The target is a DUF6950 domain-containing protein from Rhodobacterales.

Target sequence: MGDVMQDRPEMLLHYLRGVRLRWSGFRPGRVDCANYAHGWYKLVTGTDIRARLGIEYTTLQEGKEALRAKGYRDLAALAASYMPEVDTADAALGDIAALSDGSEIILGIIGGPQVHVLTLAGPSVLSRCKAERVFRP

Starting minibinder sequence: MDELFKEVVKYKGKKLGEEAAKELVRELKEAFIKSASEEMFEEIKNSKNIREKAFAVFFVYDNYKNSQ

Computed backbone of the complex, before any changes:
């Protein structure tokens, strides 16, 4: 009895609503693009990657350095170590997308026609055509 | 135009009475008129399945309602 079967789209709506309603500013290490995607990953899988790696940071540069110290060149490499990669043409609702933002790799969540990302201005969307790599939690 | 919203309401609102379903369609349409670009509407309309259409439609709707 204990398991509640949740519809993946409704789970994602609920997750995104929660982030939006609690939005109080971009905070590297707590409220940023990596933690946005990770929160969804943790909800779906029950696995806490942040806890396993023990990564803490308060600036985005510190975060990048900490990731590389753990042997990951970027966030896409981290995602690939925890999730199977799928063809971008096969991306589905709830998948984790990696995409370029200037010279940096950021993470987002596939929501159908859009990728949901967390920016300095808050939760936002991009066309899913911007997804360069896709991983399935 | 109304076809997308009717399709989504049929999928998600199976337990709604006829009048409630019509009202929901109207509310979804209002949300898109007030808060979505034509490009966003076309992307959603062309989604590959009803689950993604419904997600995207209700994402727009939820954002609109919270801005009120």
């Amino acid at each position: 009895m204990g398991d509640v079967m949740q519809d993946r789209p409704e789970m994602l709506l609920h997750y995104l609503r929660g982030v939006r309603l609690r939005w109080s500013g971009f905070r590297p290490g707590r409220v940023d693009c990596a933690n946005y995607a990770h929160g969804w990953y943790k909800l779906v899988t029950g696995t806490d990657i942040r806890a396993r790696l023990g990564i803490e940071y308060t600036t985005l540069q510190e975060g990048k350095e900490a990731l590389r110290a753990k042997g990951y060149r970027d966030l896409a490499a981290l995602a690939a170590s925890y999730m199977p990669e799928v063809d971008t043409a096969d991306a589905a609702l709830g998948d984790i997308a990696a995409l370029s933002d200037g010279s940096e790799i950021i993470l987002g969540i596939i929501g159908g026609p859009q990728v949901h990302v967390l920016t300095l201005a808050g939760p936002s969307v991009l066309s899913r055509c911007k997804a360069e790599r896709v991983f399935r939690p | 135009m109304d076809e997308l919203f009717k399709e989504v309401v049929k999928y998600k609102g199976k337990k709604l009475g006829e009048e409630a379903a019509k009202e929901l369609v109207r509310e979804l349409k209002e949300a898109f008129i007030k808060s979505a670009s034509e490009e966003m509407f076309e992307e959603i309309k062309n989604s590959k399945n009803i689950r993604e259409k419904a997600f995207a439609v209700f994402f727009v709707y939820d954002n609109y309602k919270n801005s009120q």

All structures and binding outcomes here are computed by a model, and none has been measured.

Variant 1 makes the substitutions E52D and F59Y in the binder's fourth helix. The starting design cannot be placed reliably on the target, so neither original residue has defined contacts. The variant is predicted to bind better and becomes the incumbent, the best design so far. D52 rests against target G112 and forms a salt bridge with target R128, while Y59 lies against target L13, L16 and H116. An acid near an arginine and an aromatic ring on leucines are both plausible anchors, but their contributions cannot be separated.

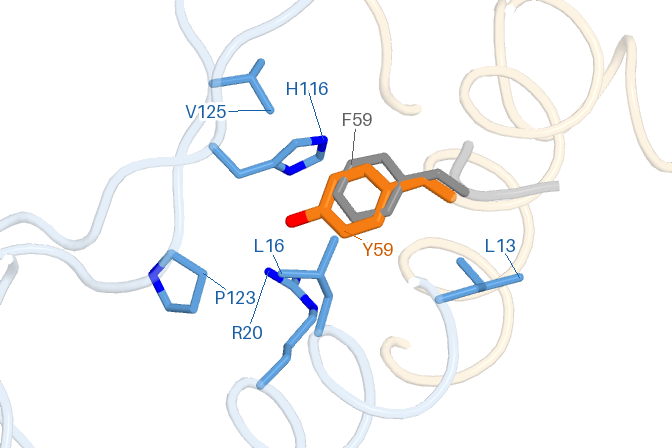
F59Y is shown with the old side chain in gray, the new one in orange, and target L13, L16, R20, H116, P123 and V125 in blue. Only one of the repeated predictions is pictured each time, with dashes for its possible hydrogen bonds; a bond that most other predictions lack is treated as absent in the text.

Variant 2 combines E43D in the third helix with N66E in the fourth. E43 contacts target P113 and hydrogen-bonds to target S127, and N66 rests on target L21. The pair is predicted to strengthen binding, and both substitutions are carried forward. The shorter D43 only grazes P113, whereas E66 forms a salt bridge with target R20. Binder Y59 also gains target V125, and binder F55 loses target L16. The new charge pair may outweigh the lost hydrogen bond, although neither substitution is tested alone.

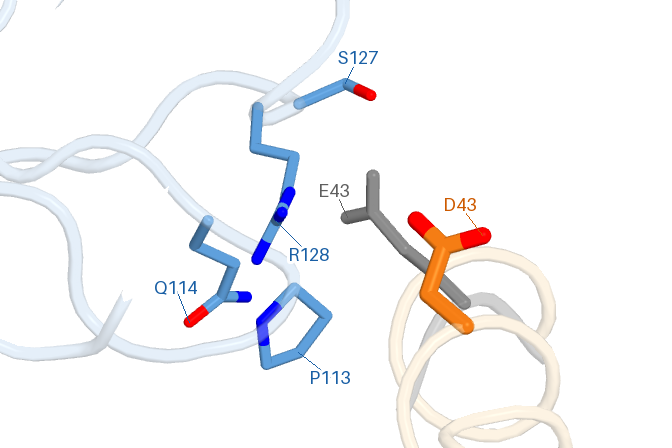
E43D is shown beside target P113, Q114, S127 and R128.

Variant 3 carries E66Y, placing an aromatic ring where the glutamate pairs with target R20. The modelled interaction gets weaker, so E66 stays. Y66 lies against target R17 and L21, while binder F55 regains target L16 and binder Y59 loses target V125. The added packing apparently does not compensate for the salt bridge, suggesting that charge matters more than bulk beside these arginines.

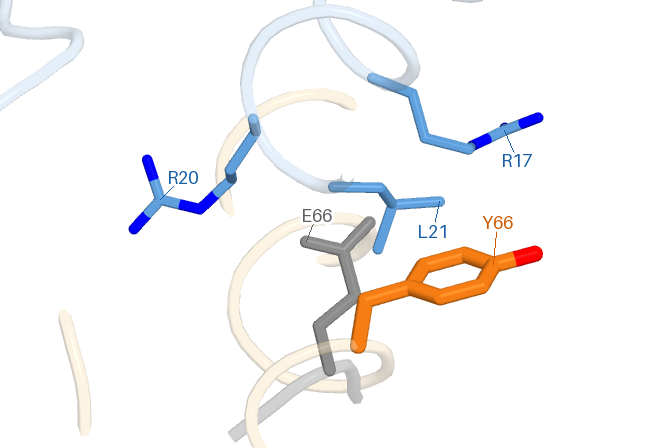
E66Y is shown with target R17, R20 and L21.

Variant 4 pairs the reversion D52E with E66S. In the incumbent, D52 contacts target G112 but no longer bridges to target R128, and E66 pairs with target R20. The variant scores below the incumbent and is dropped. The longer E52 keeps G112, adds target L93 and forms a salt bridge with R128, while S66 only brushes target R20 and L21. Binder F55 again picks up target L16. Losing the acid at position 66 is a plausible cause, as in variant 3, but a cost from E52 cannot be excluded.

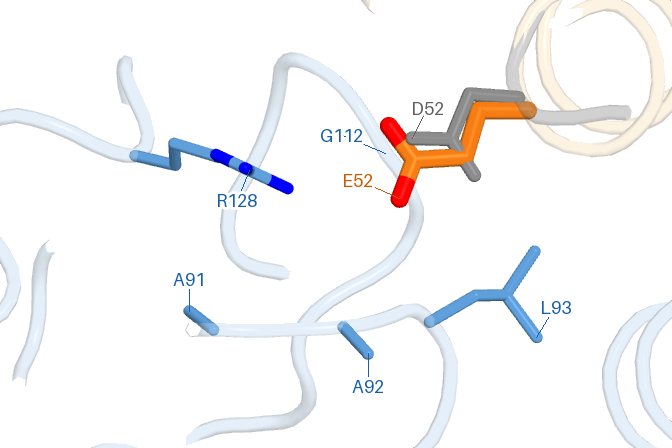
D52E is shown among target A91, A92, L93, G112 and R128.

Variant 5 replaces two aromatic residues with aliphatic ones through F55I and Y59L. F55 covers target P9, L12, L13, L93, G111 and H116, and Y59 contacts target L13, L16, H116 and V125. This combination is predicted to bind worse and is not kept. The binder shifts, bringing I55 against target P9, E10, L13 and L93, and L59 against target L13, L16, G111 and H116. Binder M40 now meets target P113 and Q114, and binder D43 pairs with target R128. However, binder D52, A56 and N63 lose their respective contacts with target G112, P113 and R20. The rings may help set the helix's position, though this variant cannot show which one matters.

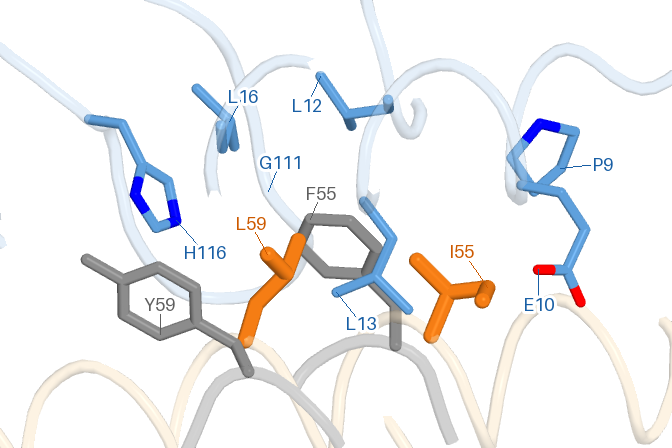
F55I and Y59L are shown with target P9, E10, L12, L13, L16, G111 and H116.

Variant 6 introduces I44N and E66Q. I44, in the third helix, lightly touches target P113, and E66 forms the salt bridge with target R20. The pair is predicted to be severely damaging, and the incumbent stands. No reliable binding arrangement emerges, so new contacts cannot be assigned. Glutamine removes the charge at position 66, and asparagine puts a polar group in place of a hydrophobic one that may support the binder's own fold. Either change could contribute.

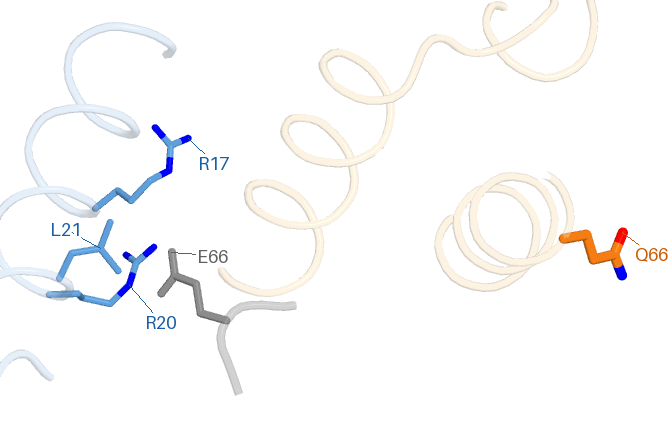
E66Q, overlaid on the incumbent's pose, is shown with target R17, R20 and L21.

Variant 7 makes the single substitution N63V at a fourth-helix position that rests against target R20. It is predicted to be advantageous and becomes the incumbent. V63 contacts the same arginine, and binder F55 recovers target L16. The contacts change too little to explain the gain fully. Valine may simply be a better partner than a polar amide for the aliphatic portion of the arginine side chain.

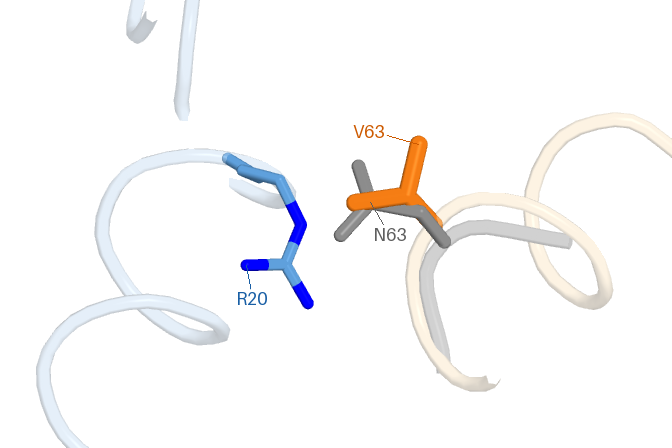
N63V is shown next to target R20.

Variant 8 carries F55V. The phenylalanine spreads across target P9, L12, L13, L16, L93, G111 and H116. With valine in its place, the modelled interaction gets stronger, and the substitution is retained. V55 keeps only P9, L13, L93 and G111, while binder F58 gains target L13 and binder Y59 loses target L16. A compact hydrophobic side chain may let the helix settle more comfortably against this nonpolar patch. The result also suggests that the ring at position 55 was dispensable in variant 5, pointing to Y59L or to the particular shape of isoleucine as the difficulty there.

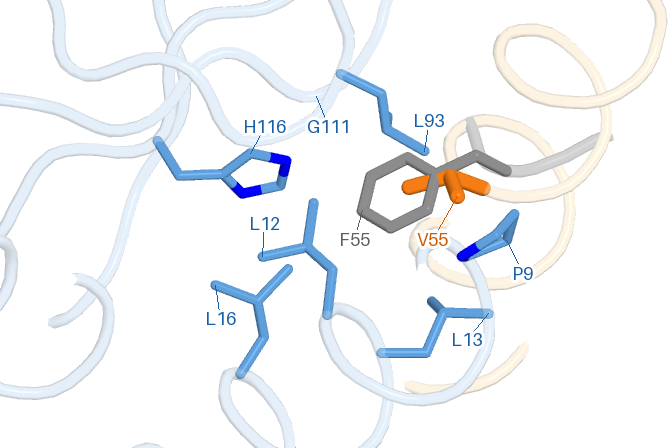
F55V is shown among target P9, L12, L13, L16, L93, G111 and H116.

Variant 9 combines A56L and Y59L in the fourth helix. A56 sits against target P113, and Y59 against target H116 and V125. The variant is predicted to bind far worse and is discarded. The model no longer settles on a dependable complex. Leucine at position 56 may crowd the target loop carrying P113, while leucine at 59 may not reach the strand residue V125 as tyrosine does. Both variants containing Y59L fare worse, but neither isolates it.

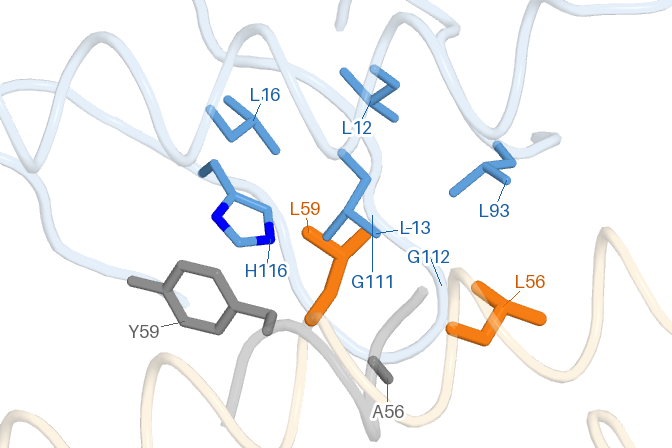
Y59L and A56L are shown with target L12, L13, L16, L93, G111, G112 and H116.

Variant 10 makes K12G in the first helix and D43F in the third. Both original residues are at the edge of contact, K12 with target E10 and D43 with target P113. The substitutions are predicted to weaken binding greatly, and neither is kept. The binder's placement becomes uncertain, which the loss of such light contacts does not readily explain. Glycine may destabilize the first helix, or phenylalanine may be too bulky beside the target loop.

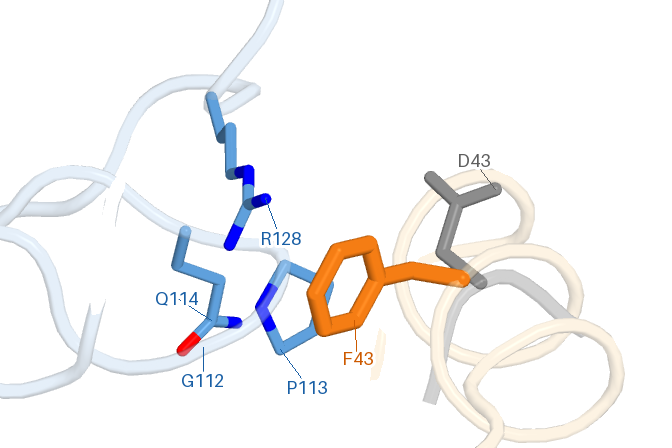
D43F, overlaid on the incumbent's pose, is shown with target G112, P113, Q114 and R128.

Variant 11 introduces R51E and D62E, both in the fourth helix. R51 contacts target P9, and D62 forms a salt bridge with target R17. The variant scores above the incumbent and replaces it. E51 still rests on P9, while E62 now pairs with both target R17 and R20. The extra methylene of glutamate probably provides the reach to engage the two arginines. The charge reversal at position 51 may also help, although its contact is unchanged, and the gain belongs to the pair.

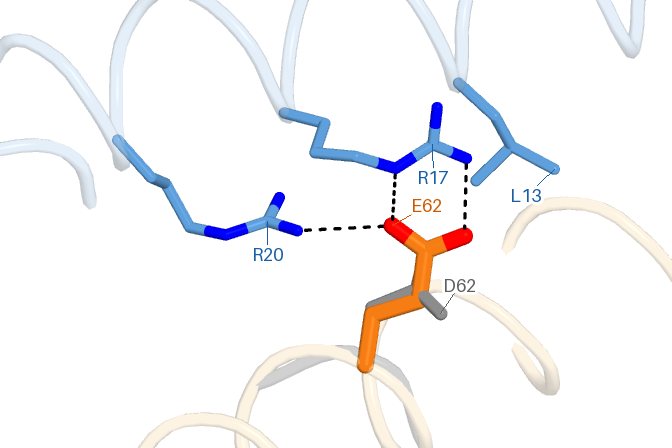
D62E is shown with target L13, R17 and R20.

Variant 12 carries E66A, truncating the side chain at position 66 that pairs with target R20. Binding is predicted to weaken, so the glutamate remains. A66 makes no persistent contact with the target, and binder Y59 exchanges target R20 for target L16. Together with the tyrosine, serine and glutamine variants, this single substitution supports a role for negative charge here, even when binder E62 also engages R20.

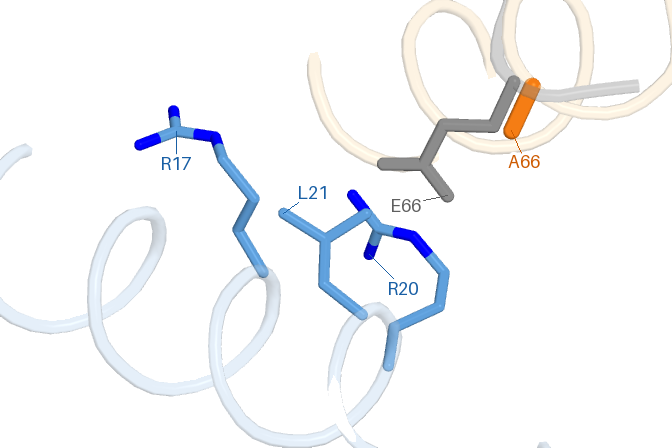
E66A is shown with target R17, R20 and L21.

Variant 13 makes K48S in the loop before the fourth helix. K48 hydrogen-bonds to the backbone of target A91 but also lies near the positively charged target R128. The substitution is predicted to be tolerated, with about the same outcome as the incumbent, and is not adopted. S48 has no lasting contact with the target. Loss of the hydrogen bond and relief of charge repulsion may roughly cancel, or both may be minor.

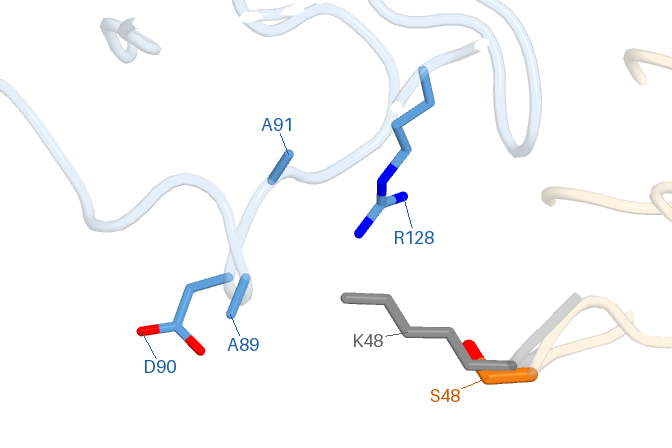
K48S is shown near target A89, D90, A91 and R128.

Variant 14 carries V55W, placing the largest aromatic side chain where valine contacts target P9, L13 and L93. It scores far below the incumbent, which keeps V55. W55 adds target L12, L16, G111 and H116 and hydrogen-bonds to the backbone of P9, while binder Y59 gains target L13 and L16. In exchange, binder K48 loses its hydrogen bond to target A91, binder E51 leaves target P9, and binder F58 leaves target L13. The bulky ring probably pushes neighboring residues off the surface, consistent with the preference for valine over phenylalanine.

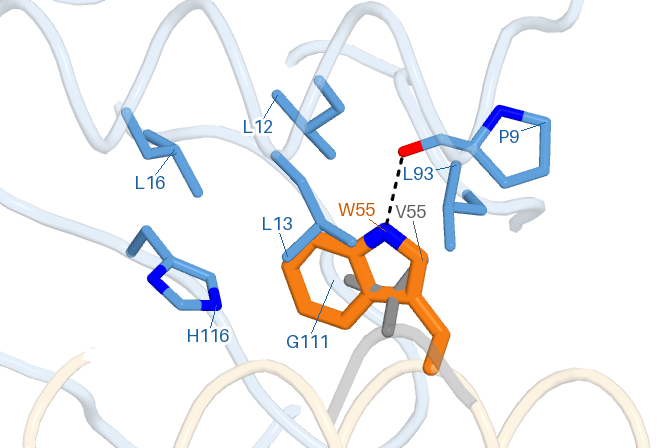
V55W is shown among target P9, L12, L13, L16, L93, G111 and H116.

Variant 15 makes V55Q at the same site, replacing the valine on target P9, L13 and L93 with a longer, polar residue. The modelled interaction gets much weaker, and the substitution is dropped. The model finds no trustworthy placement for the binder. An amide buried among proline and leucines would probably lack hydrogen-bonding partners, so this position appears to need hydrophobic character as well as small size.

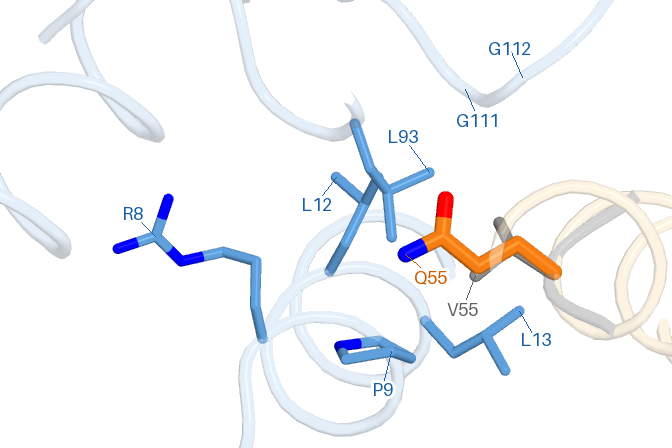
V55Q, overlaid on the incumbent's pose, is shown with target R8, P9, L12, L13, L93, G111 and G112.

Variant 16 combines Y59W and V63D. Y59 contacts target R20, H116 and V125, and V63 lies against target R20. The pair is predicted to be strongly damaging, leaving the incumbent unchanged. W59 retains those partners and adds target L16, while D63 touches R20 without forming a salt bridge. The contacts alone do not explain so large a decline. Tryptophan may fit awkwardly, or aspartate may be unfavorable at a packing position close to the binder's acidic E62 and E66.

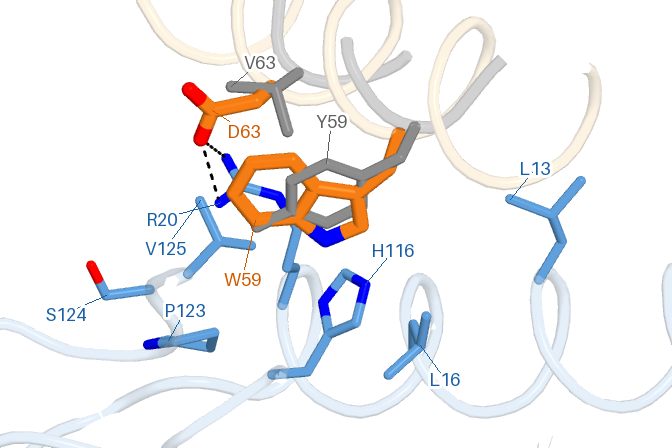
Y59W and V63D are shown with target L13, L16, R20, H116, P123, S124 and V125.

The best design overall is variant 11, which carries E43D, R51E, E52D, F55V, F59Y, D62E, N63V and N66E. It is predicted to bind far better than the starting design, and its interface is modelled with confidence.

Final minibinder sequence: MDELFKEVVKYKGKKLGEEAAKELVRELKEAFIKSASEEMFEDIKNSKNIEDKAVAVFYVYEVYKESQ

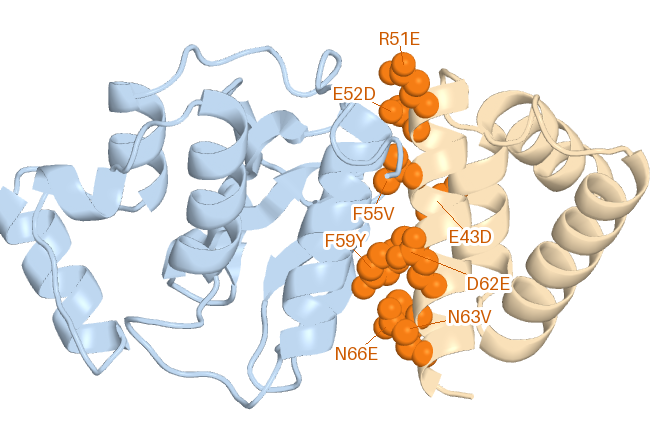
The final complex is shown with the target in pale blue, the binder in pale orange, and side chains that differ from the start as orange spheres.

The predictions favor a binder whose fourth helix presents hydrophobic residues to the target's nonpolar patch and acidic residues to the adjacent arginines. Position 55 does best with a small hydrophobic side chain, valine, against target P9, L13 and L93, with binder F58 also covering L13. Tyrosine is favored at position 59 against target R20, H116 and V125, although its replacements are tested only alongside other substitutions. Glutamates at positions 62 and 66 engage target R17 and R20, with the clearest evidence at 66, and valine at 63 supplies nonpolar contact with R20.

Around this core, binder D52 meets target G112, binder I44 and A56 flank target P113, binder E51 rests on target P9, and binder K12 forms a salt bridge with target E10. Their individual contributions are unresolved, while position 48 accepts either lysine or serine. The predictions disfavor bulky or polar residues at position 55 and removal of the negative charge at 66. More tentatively, they disfavor leucine or tryptophan at 59, aspartate at 63, and larger side chains beside target P113. Fit and well-placed charge appear to matter more on this surface than the extent of contact.